# Fitting a helical minibinder to a GIY-YIG nuclease family protein

A protein surface that mixes oily and charged side chains poses an awkward chemical problem. Covering the oily ones releases water and favors association, but any charged group covered along with them loses its hydration and needs a partner in return. The site considered here, on a GIY-YIG nuclease family protein from the Bacteroidota/Chlorobiota group, was of this kind: a stretch of β-strands bearing tyrosine, leucine and isoleucine, interspersed and bordered with charged residues.

The target sequence, which may be one domain of the protein, was: MNSGTYQLYIHVKKDLKIKVGSLGVCFFPKGLYNYTGSAMKNLEQRIARHKSKVKKIHWHIDYLLTSKSTEIIKVRKYPSTERKECYYNQKMTRKKGAFIPVKGFGSSDCRECESHLVGIR

The starting binder, a helical protein of 94 residues, was: QAFGMKADELREAAERMNLEELIELLLEMAPPFLAAERERAEAEGDPEEAKRVGAGYVRRLYERAKRKERLSREEVLEGIRMISLLFADELDAQ

This is the structural model for those sequences.
Amino acid sequence: MNSGTYQLYIHVKKDLKIKVGSLGVCFFPKGLYNYTGSAMKNLEQRIARHKSKVKKIHWHIDYLLTSKSTEIIKVRKYPSTERKECYYNQKMTRKKGAFIPVKGFGSSDCRECESHLVGIR
Amino acid sequence: QAFGMKADELREAAERMNLEELIELLLEMAPPFLAAERERAEAEGDPEEAKRVGAGYVRRLYERAKRKERLSREEVLEGIRMISLLFADELDAQ
């Protein structure tokens, strides 16, 4: 099955200040982050694209992941014919130490989540 | 003795530990974490994933700690945070 929800665990190696499309200049403290997304086709290709530092910017997460000061340290996949990114993202936002660095990050398709990028202290 | 701690508890406890305590914790937690990461990578058939940075960061810290090399509190704490986040399902299931 090449569809479902995925989570990227991201290490931000130093404090970052970068412009993220229409969200403007955003601040990402050094630390660990979880990004939740979904792909209803070509899931493996989507994940491979996220791992690349050289790509055309398309999503909010691309601005963060193309920085040389970030790296994906783990990927979790949840194969499904349904979109479950809000469910998995909400589990991350409920963890102790969770914080939202940027409101509206990657959450335009989800009415229930403030952000799909969650920092973990 | 970190076994029996939930991931959130481990992360919170680690924030209060000194360097010596953090190194002891790293030496306890790194082996099962690294074994689990290897098993997952092998099951997925992706040898590059077995070398991925998260497991690699913890593995290098673990090897340095075993060799009694100098480590900073911040380095070891970051490694423990990675373990607590990436190994959460395993920690919470025990």

Every structure and binding effect described here was computed, not measured. Each candidate carried one or two swaps made in the best design so far, the incumbent, and was compared with it. Swaps always refer to binder residues.

## Helix 5 and the neighboring loop

The first candidate carried E74I, in helix 5, where the glutamate had formed a salt bridge with target K30. Set against the incumbent, this variant was predicted to be a weaker binder, and the starting design stayed in place. No reliable complex emerged from the modelling, so there were no new contacts to inspect. Isoleucine cannot pair with a lysine, and the loss of that pairing was the likeliest cause.

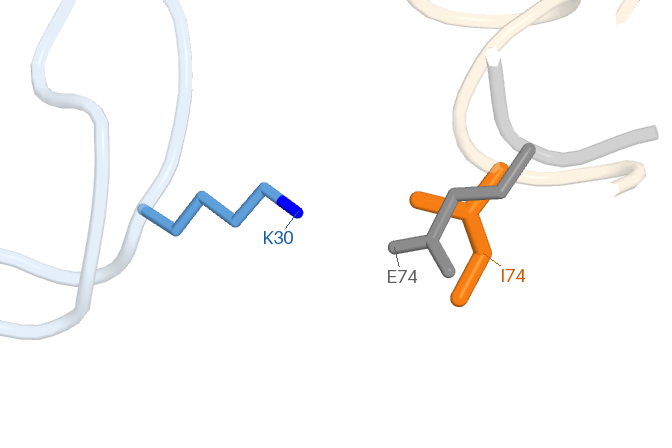
The E74I swap near target K30, with the old side chain in gray, the new one in orange and target residues in blue. The close-ups each come from a single predicted structure, whose polar contacts are dashed; some don't hold up in repeat predictions, and the text doesn't count them.

The next candidate combined V53N, in helix 4, with L86F, in helix 5. V53 had no persistent contact, whereas L86 lay against target Y9, I73 and K74 and made backbone hydrogen bonds to target K74 and R76. The predicted verdict was reduced binding, and the pair was dropped. The binder could not be placed on the target with any certainty. A rigid aromatic ring may have crowded position 86, or asparagine may have unsettled helix 4, but the two effects could not be separated.

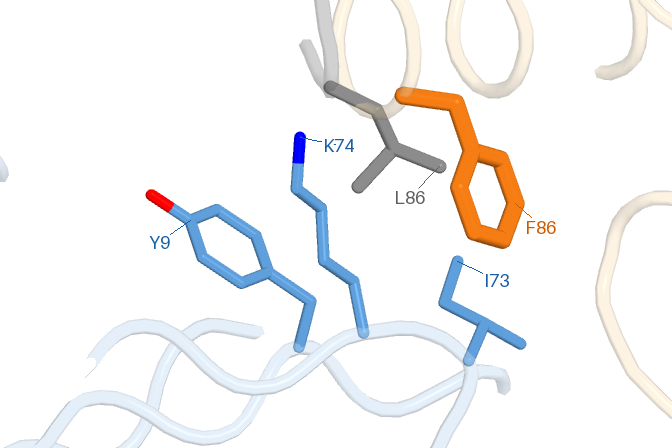
The L86F swap with target Y9, I73 and K74.

R52Y altered the loop before helix 4, where the arginine had stood close to another positive charge, target K51. The binder bearing this swap was predicted to perform like the incumbent and was not kept. Tyrosine only grazed target K51, I72 and I73, while binder G54 gained a backbone-to-backbone hydrogen bond with target I73. Removing the positive charge was evidently not enough by itself, perhaps because the ring offered little in its place.

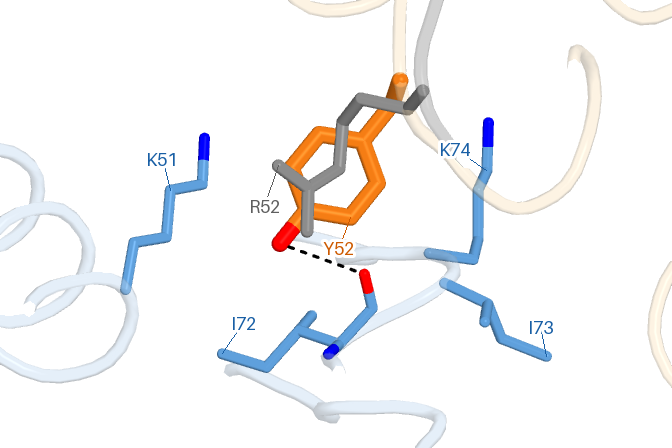
The R52Y swap with target K51, I72, I73 and K74.

D89Y replaced an aspartate near the end of helix 5 that had formed a salt bridge with target R76. This variant was computed to bind less strongly than the incumbent and was discarded. Its position on the target was left unresolved. The swap removed a charge partner and introduced a bulky ring, either of which could have been costly beside a basic patch.

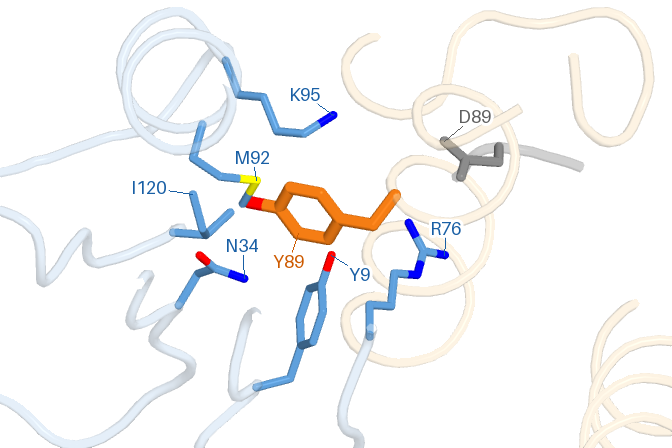
The D89Y variant laid onto the earlier design's pose, with target Y9, N34, R76, M92, K95 and I120.

## Helix 1 and the polar contacts of helix 5

R11D and E12Q were made together in helix 1. R11 had donated hydrogen bonds to the backbone of target K96 and R121, while E12 had rested against target K96 and formed a salt bridge with it. In the prediction, the double mutant looked like a step backward, and it was set aside. It gave no dependable binding geometry. Aspartate is short and cannot donate hydrogen bonds to backbone carbonyls, which made R11D a plausible culprit, although this candidate alone could not clear E12Q.

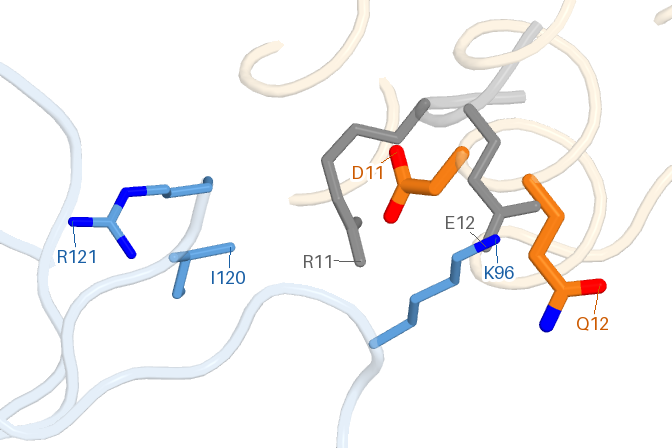
The R11D and E12Q swaps with target K96, I120 and R121.

D8E lengthened a helix 1 side chain that had only brushed target K96. The variant was predicted to be an equivalent binder, so the incumbent remained. With its extra methylene, glutamate reached far enough to lie against that lysine. A contact with a flexible surface side chain was probably worth too little to matter.

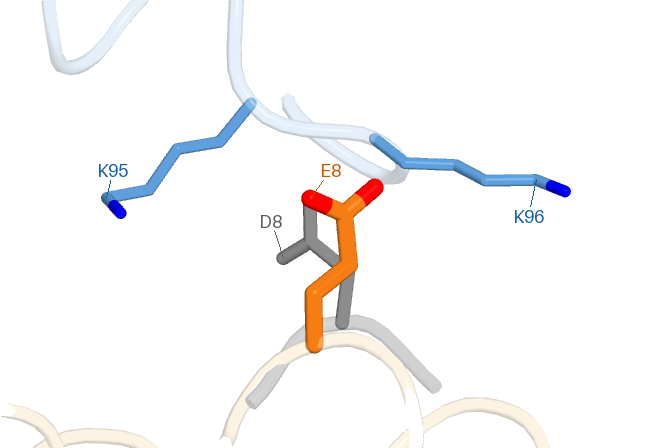
The D8E swap with target K95 and K96.

E78K reversed a charge in helix 5, where the glutamate had leaned on target H11 and formed a hydrogen bond with it. The computed verdict was reduced binding, and the swap was rejected. No trustworthy arrangement of the two proteins was found. A carboxylate can accept a hydrogen bond from histidine, whereas the charged amine of lysine can only donate, so the swap probably spoiled a well-matched pair.

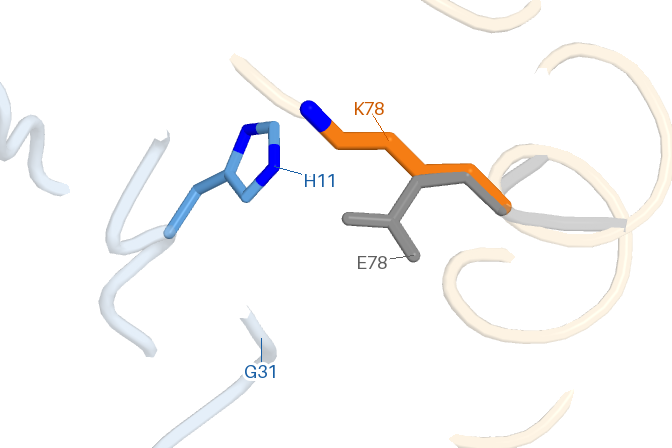
The E78K variant laid onto the earlier design's pose, with target H11 and G31.

Another candidate paired E44L, in helix 2, with D89E. Binder E44 had made marginal contact with target K77, and D89 had paired with target R76. The binder bearing both swaps was predicted to underperform the incumbent and went no further. Here too the docking was uncertain. Since D89E preserved the charge, the fault may have lain in the longer reach of glutamate, in the loss of an acid near target K77, or in both.

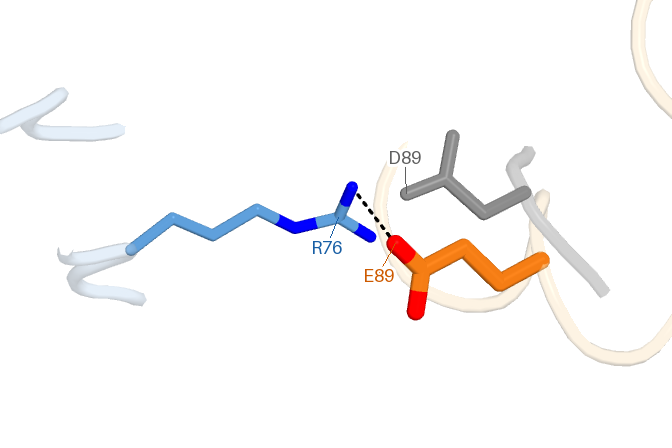
The D89E swap with target R76.

E12Q was then examined alone, changing the glutamate that had touched and paired with target K96. The variant was expected to bind about as strongly as the incumbent and was not adopted. Glutamine stayed against the lysine and replaced the salt bridge with a hydrogen bond. Elsewhere, binder G54 gained its backbone bond to target I73, and binder L86 lost its bond to target K74. The charge at position 12 thus appeared dispensable, which pointed to R11D as the more likely source of trouble in the earlier pair.

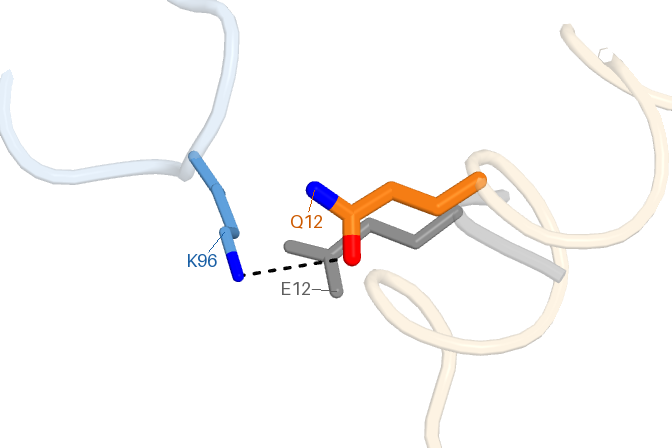
The E12Q swap with target K96.

## The hydrophobic center and its border

L85F and L86I changed adjacent leucines in helix 5. L85 had contacted target Y9, L32 and I120, while L86 had covered target Y9, I73 and K74, with backbone bonds to the last of these and to target R76. In the prediction, this mutant looked like an improvement, and it became the incumbent with both swaps.

F85 retained the leucine's partners and extended to target Y33 and N34. I86 kept its contacts with target I73 and K74 and the backbone bond to target R76, but gave up the contact with Y9 and the backbone bond to K74. The broad phenyl ring probably covered the strand surface more completely, although neither swap was tested alone and the credit belonged to the pair.

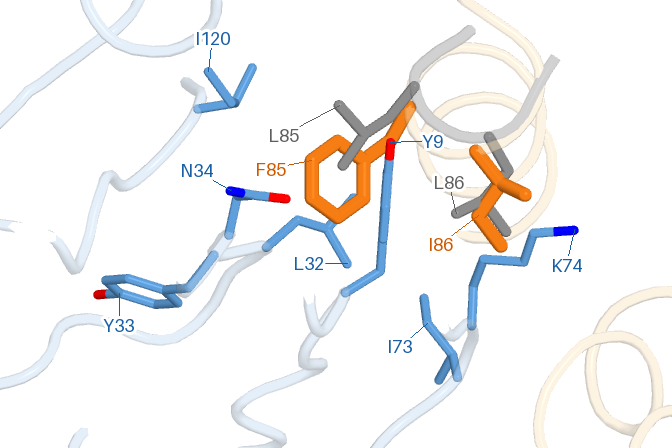
The L85F and L86I swaps with target Y9, L32, Y33, N34, I73, K74 and I120.

M82S shortened the methionine about a helical turn away, which had spanned target H11, L32 and I73. Against the new incumbent, the variant was a weaker binder by prediction, and methionine was retained. Serine reached only L32, and binder R11 lost its bond to the backbone of target R121. Salt bridges from binder R60 to target E71 and from binder E74 to target K30 did not compensate, nor did a contact between binder F85 and target M92. The small polar side chain probably left a gap in the center of the interface.

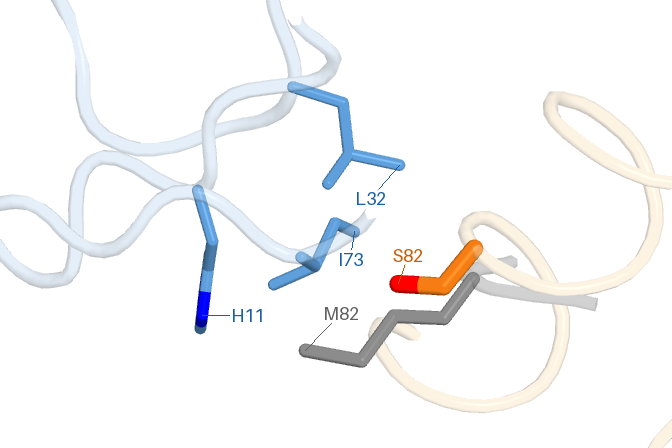
The M82S swap with target H11, L32 and I73.

Y57R replaced a helix 4 tyrosine that had no lasting contact with the target. The predicted verdict was improved binding, and the swap was carried forward. Arginine formed a salt bridge with target E71 and a hydrogen bond to target H11. The salt bridge between binder E74 and target K30, absent from the preceding incumbent, returned, and binder F85 also touched target I73. A long, positively charged side chain apparently suited this acidic spot on an otherwise largely basic border.

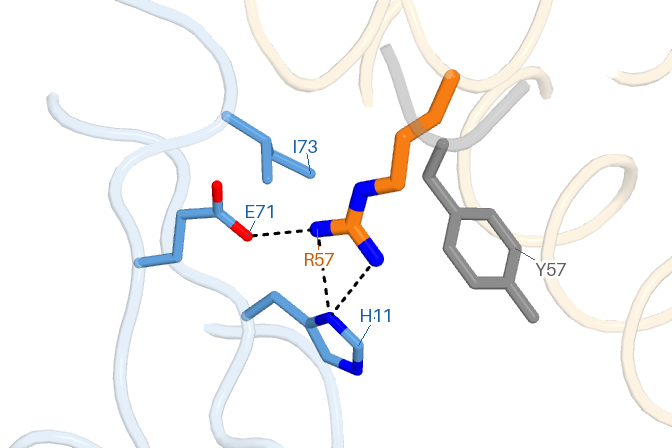
The Y57R swap with target H11, E71 and I73.

## The edge around target K74 and R76

R52D revisited the loop arginine, which in the current incumbent made no consistent contact. The binder bearing this swap was predicted to outperform the incumbent and replaced it. Aspartate settled against target K74 and formed a salt bridge with it, while binder E49 paired with target K77. The bond from binder R57 to target H11 and the contact of binder F85 with target I73 dropped out. Since tyrosine had made no clear difference here, albeit in an earlier background, the benefit probably came from supplying a negative charge more than from removing a positive one.

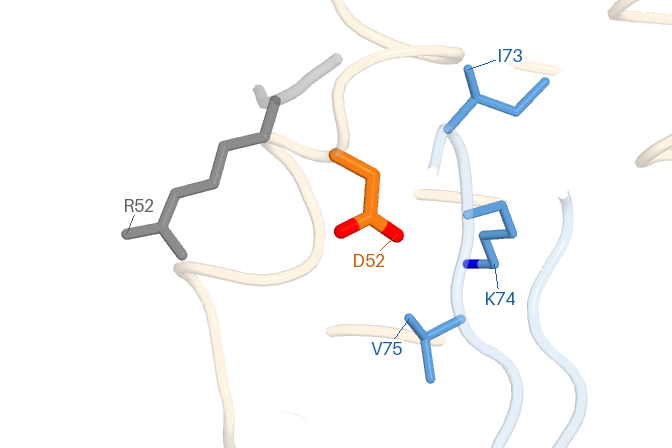
The R52D swap with target I73, K74 and V75.

R40E reversed a charge in helix 2, where the arginine had stood near the like charges of target K74 and R76. The variant was computed to bind more strongly than the incumbent and took its place. Glutamate formed salt bridges with both residues, and binder E44 gained one with target K77. The likely explanation was that a single swap turned repulsion into attraction along this basic strand.

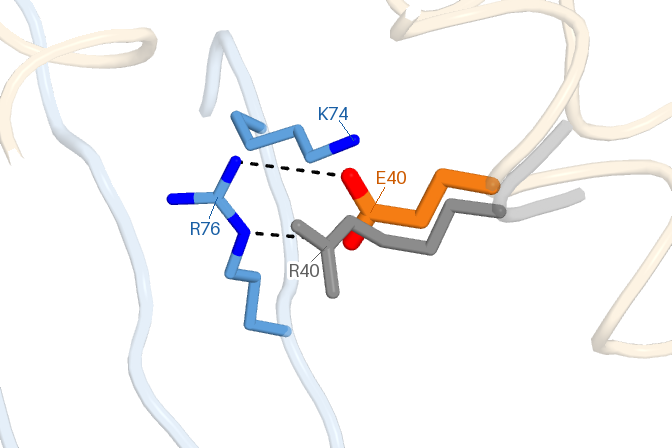
The R40E swap with target K74 and R76.

## Around target I120 and the outskirts of the site

R11K and F85V were introduced together. R11 had bonded to the backbone of target K96 and R121 and lain against target I120, while F85 had covered target Y9, L32, Y33, N34 and I120. In the prediction, this mutant looked like a large step backward, and both swaps were discarded.

Lysine kept only the bond to target R121. Valine lost target Y33 and N34, and binder I86 slipped away from target I73. Lysine lacks the broad hydrogen-bonding head of arginine, and valine covers much less surface than phenylalanine, so both swaps may have contributed, in unknown shares.

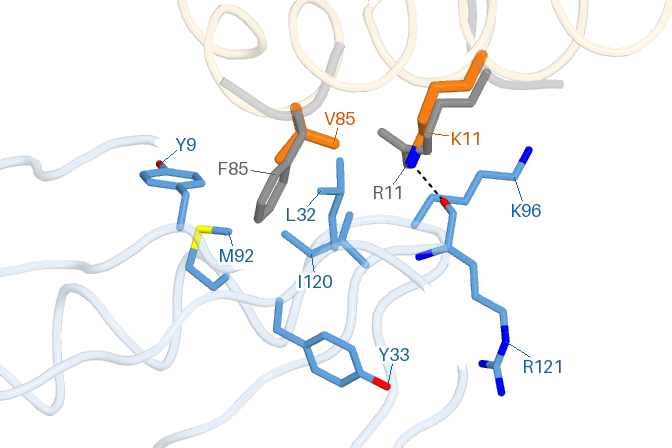
The F85V and R11K swaps with target Y9, L32, Y33, M92, K96, I120 and R121.

E90R changed a glutamate near the end of helix 5 that had scarcely reached target R76. The variant was modelled as an equivalent binder, and the incumbent stood. Arginine made no regular contact, while binder E37 gained a salt bridge with target R76. Position 90 probably lay far enough toward the solvent to tolerate either charge.

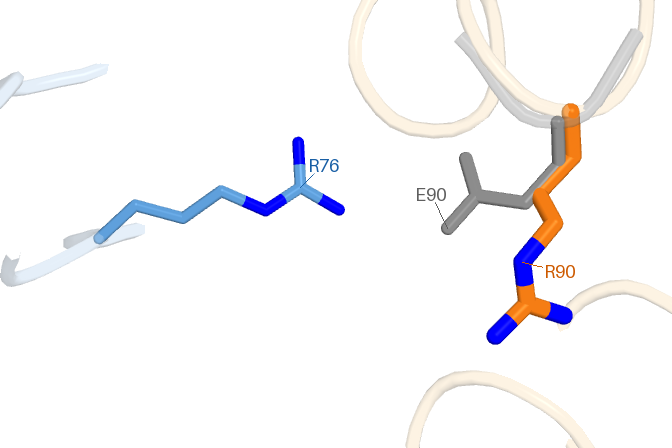
The E90R swap with target R76.

E15A trimmed a helix 1 glutamate that had no stable contact with the target. The predicted verdict was essentially unchanged binding, and the swap was not retained. Alanine made no stable contact either, consistent with a helix-compatible replacement outside the interface.

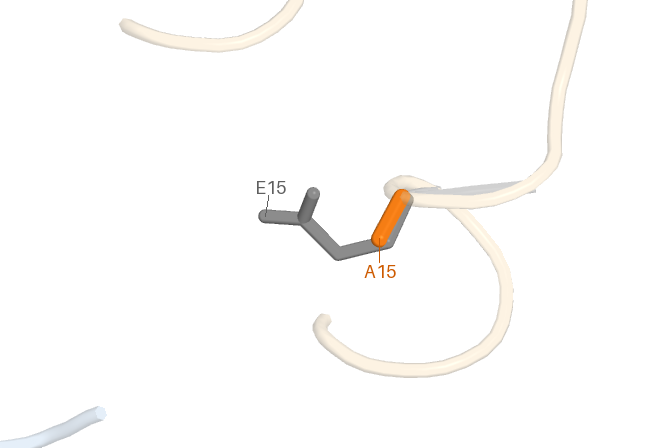
The E15A swap, with no target residue close enough to be drawn.

R11Q changed only the arginine that had bonded to the backbone of target K96 and R121 and rested on target I120. The binder bearing it was predicted to underperform the incumbent, so arginine stayed. Glutamine merely skimmed target R121. A new contact between binder V53 and target E71 and a salt bridge between binder E90 and target R76 did not make up the loss. This swap isolated position 11 and suggested that arginine's reach and multiple hydrogen-bond donors mattered, in agreement with the aspartate and lysine candidates.

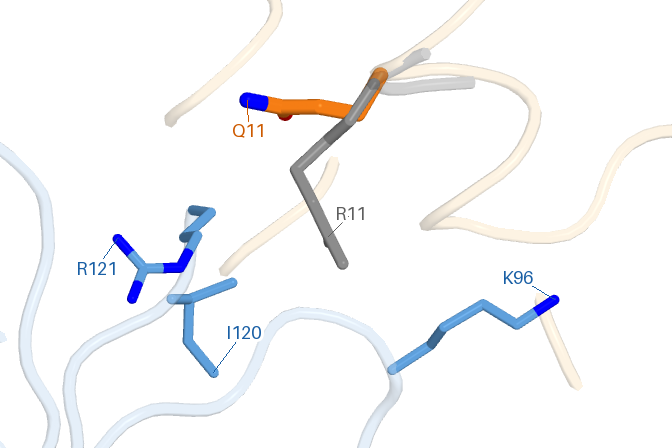
The R11Q swap with target K96, I120 and R121.

## The assembled interface

The best design overall carried R40E, R52D, Y57R, L85F and L86I. It was predicted to bind far better than the starting design, and its interface was modelled with confidence.

Its sequence was: QAFGMKADELREAAERMNLEELIELLLEMAPPFLAAEREEAEAEGDPEEAKDVGAGRVRRLYERAKRKERLSREEVLEGIRMISFIFADELDAQ

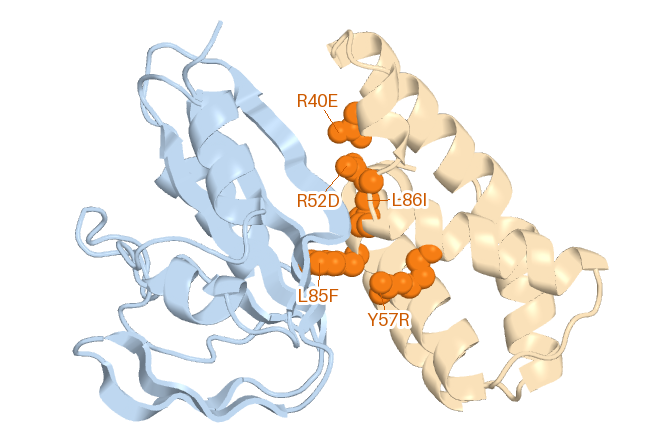
The whole final complex, with the target in pale blue, the binder in pale orange and the side chains that differ from the start as orange spheres.

The predictions favored a well-filled hydrophobic center on helix 5: a long nonpolar side chain at binder position 82 over target H11, L32 and I73, and phenylalanine at 85, together with isoleucine at 86, across the strands around target Y9, I73 and I120. They also favored arginine at binder position 11, reaching the backbone of target K96 and R121.

Around that center, they favored charges matched to their local partners. Acids at binder positions 40 and 52 faced the strand bearing target K74 and R76, while arginine at 57 met target E71. Glutamates were preferred at binder positions 74 and 78, for target K30 and H11, as was aspartate at 89, which paired with target R76 at the start and K95 at the end. The swaps tried at binder positions 8, 12, 15 and 90 made little predicted difference on their own. What the predictions argued against was shrinking the central side chains, replacing R11, removing the acids at 74, 78 or 89, and presenting a positive charge directly to the target's basic strand.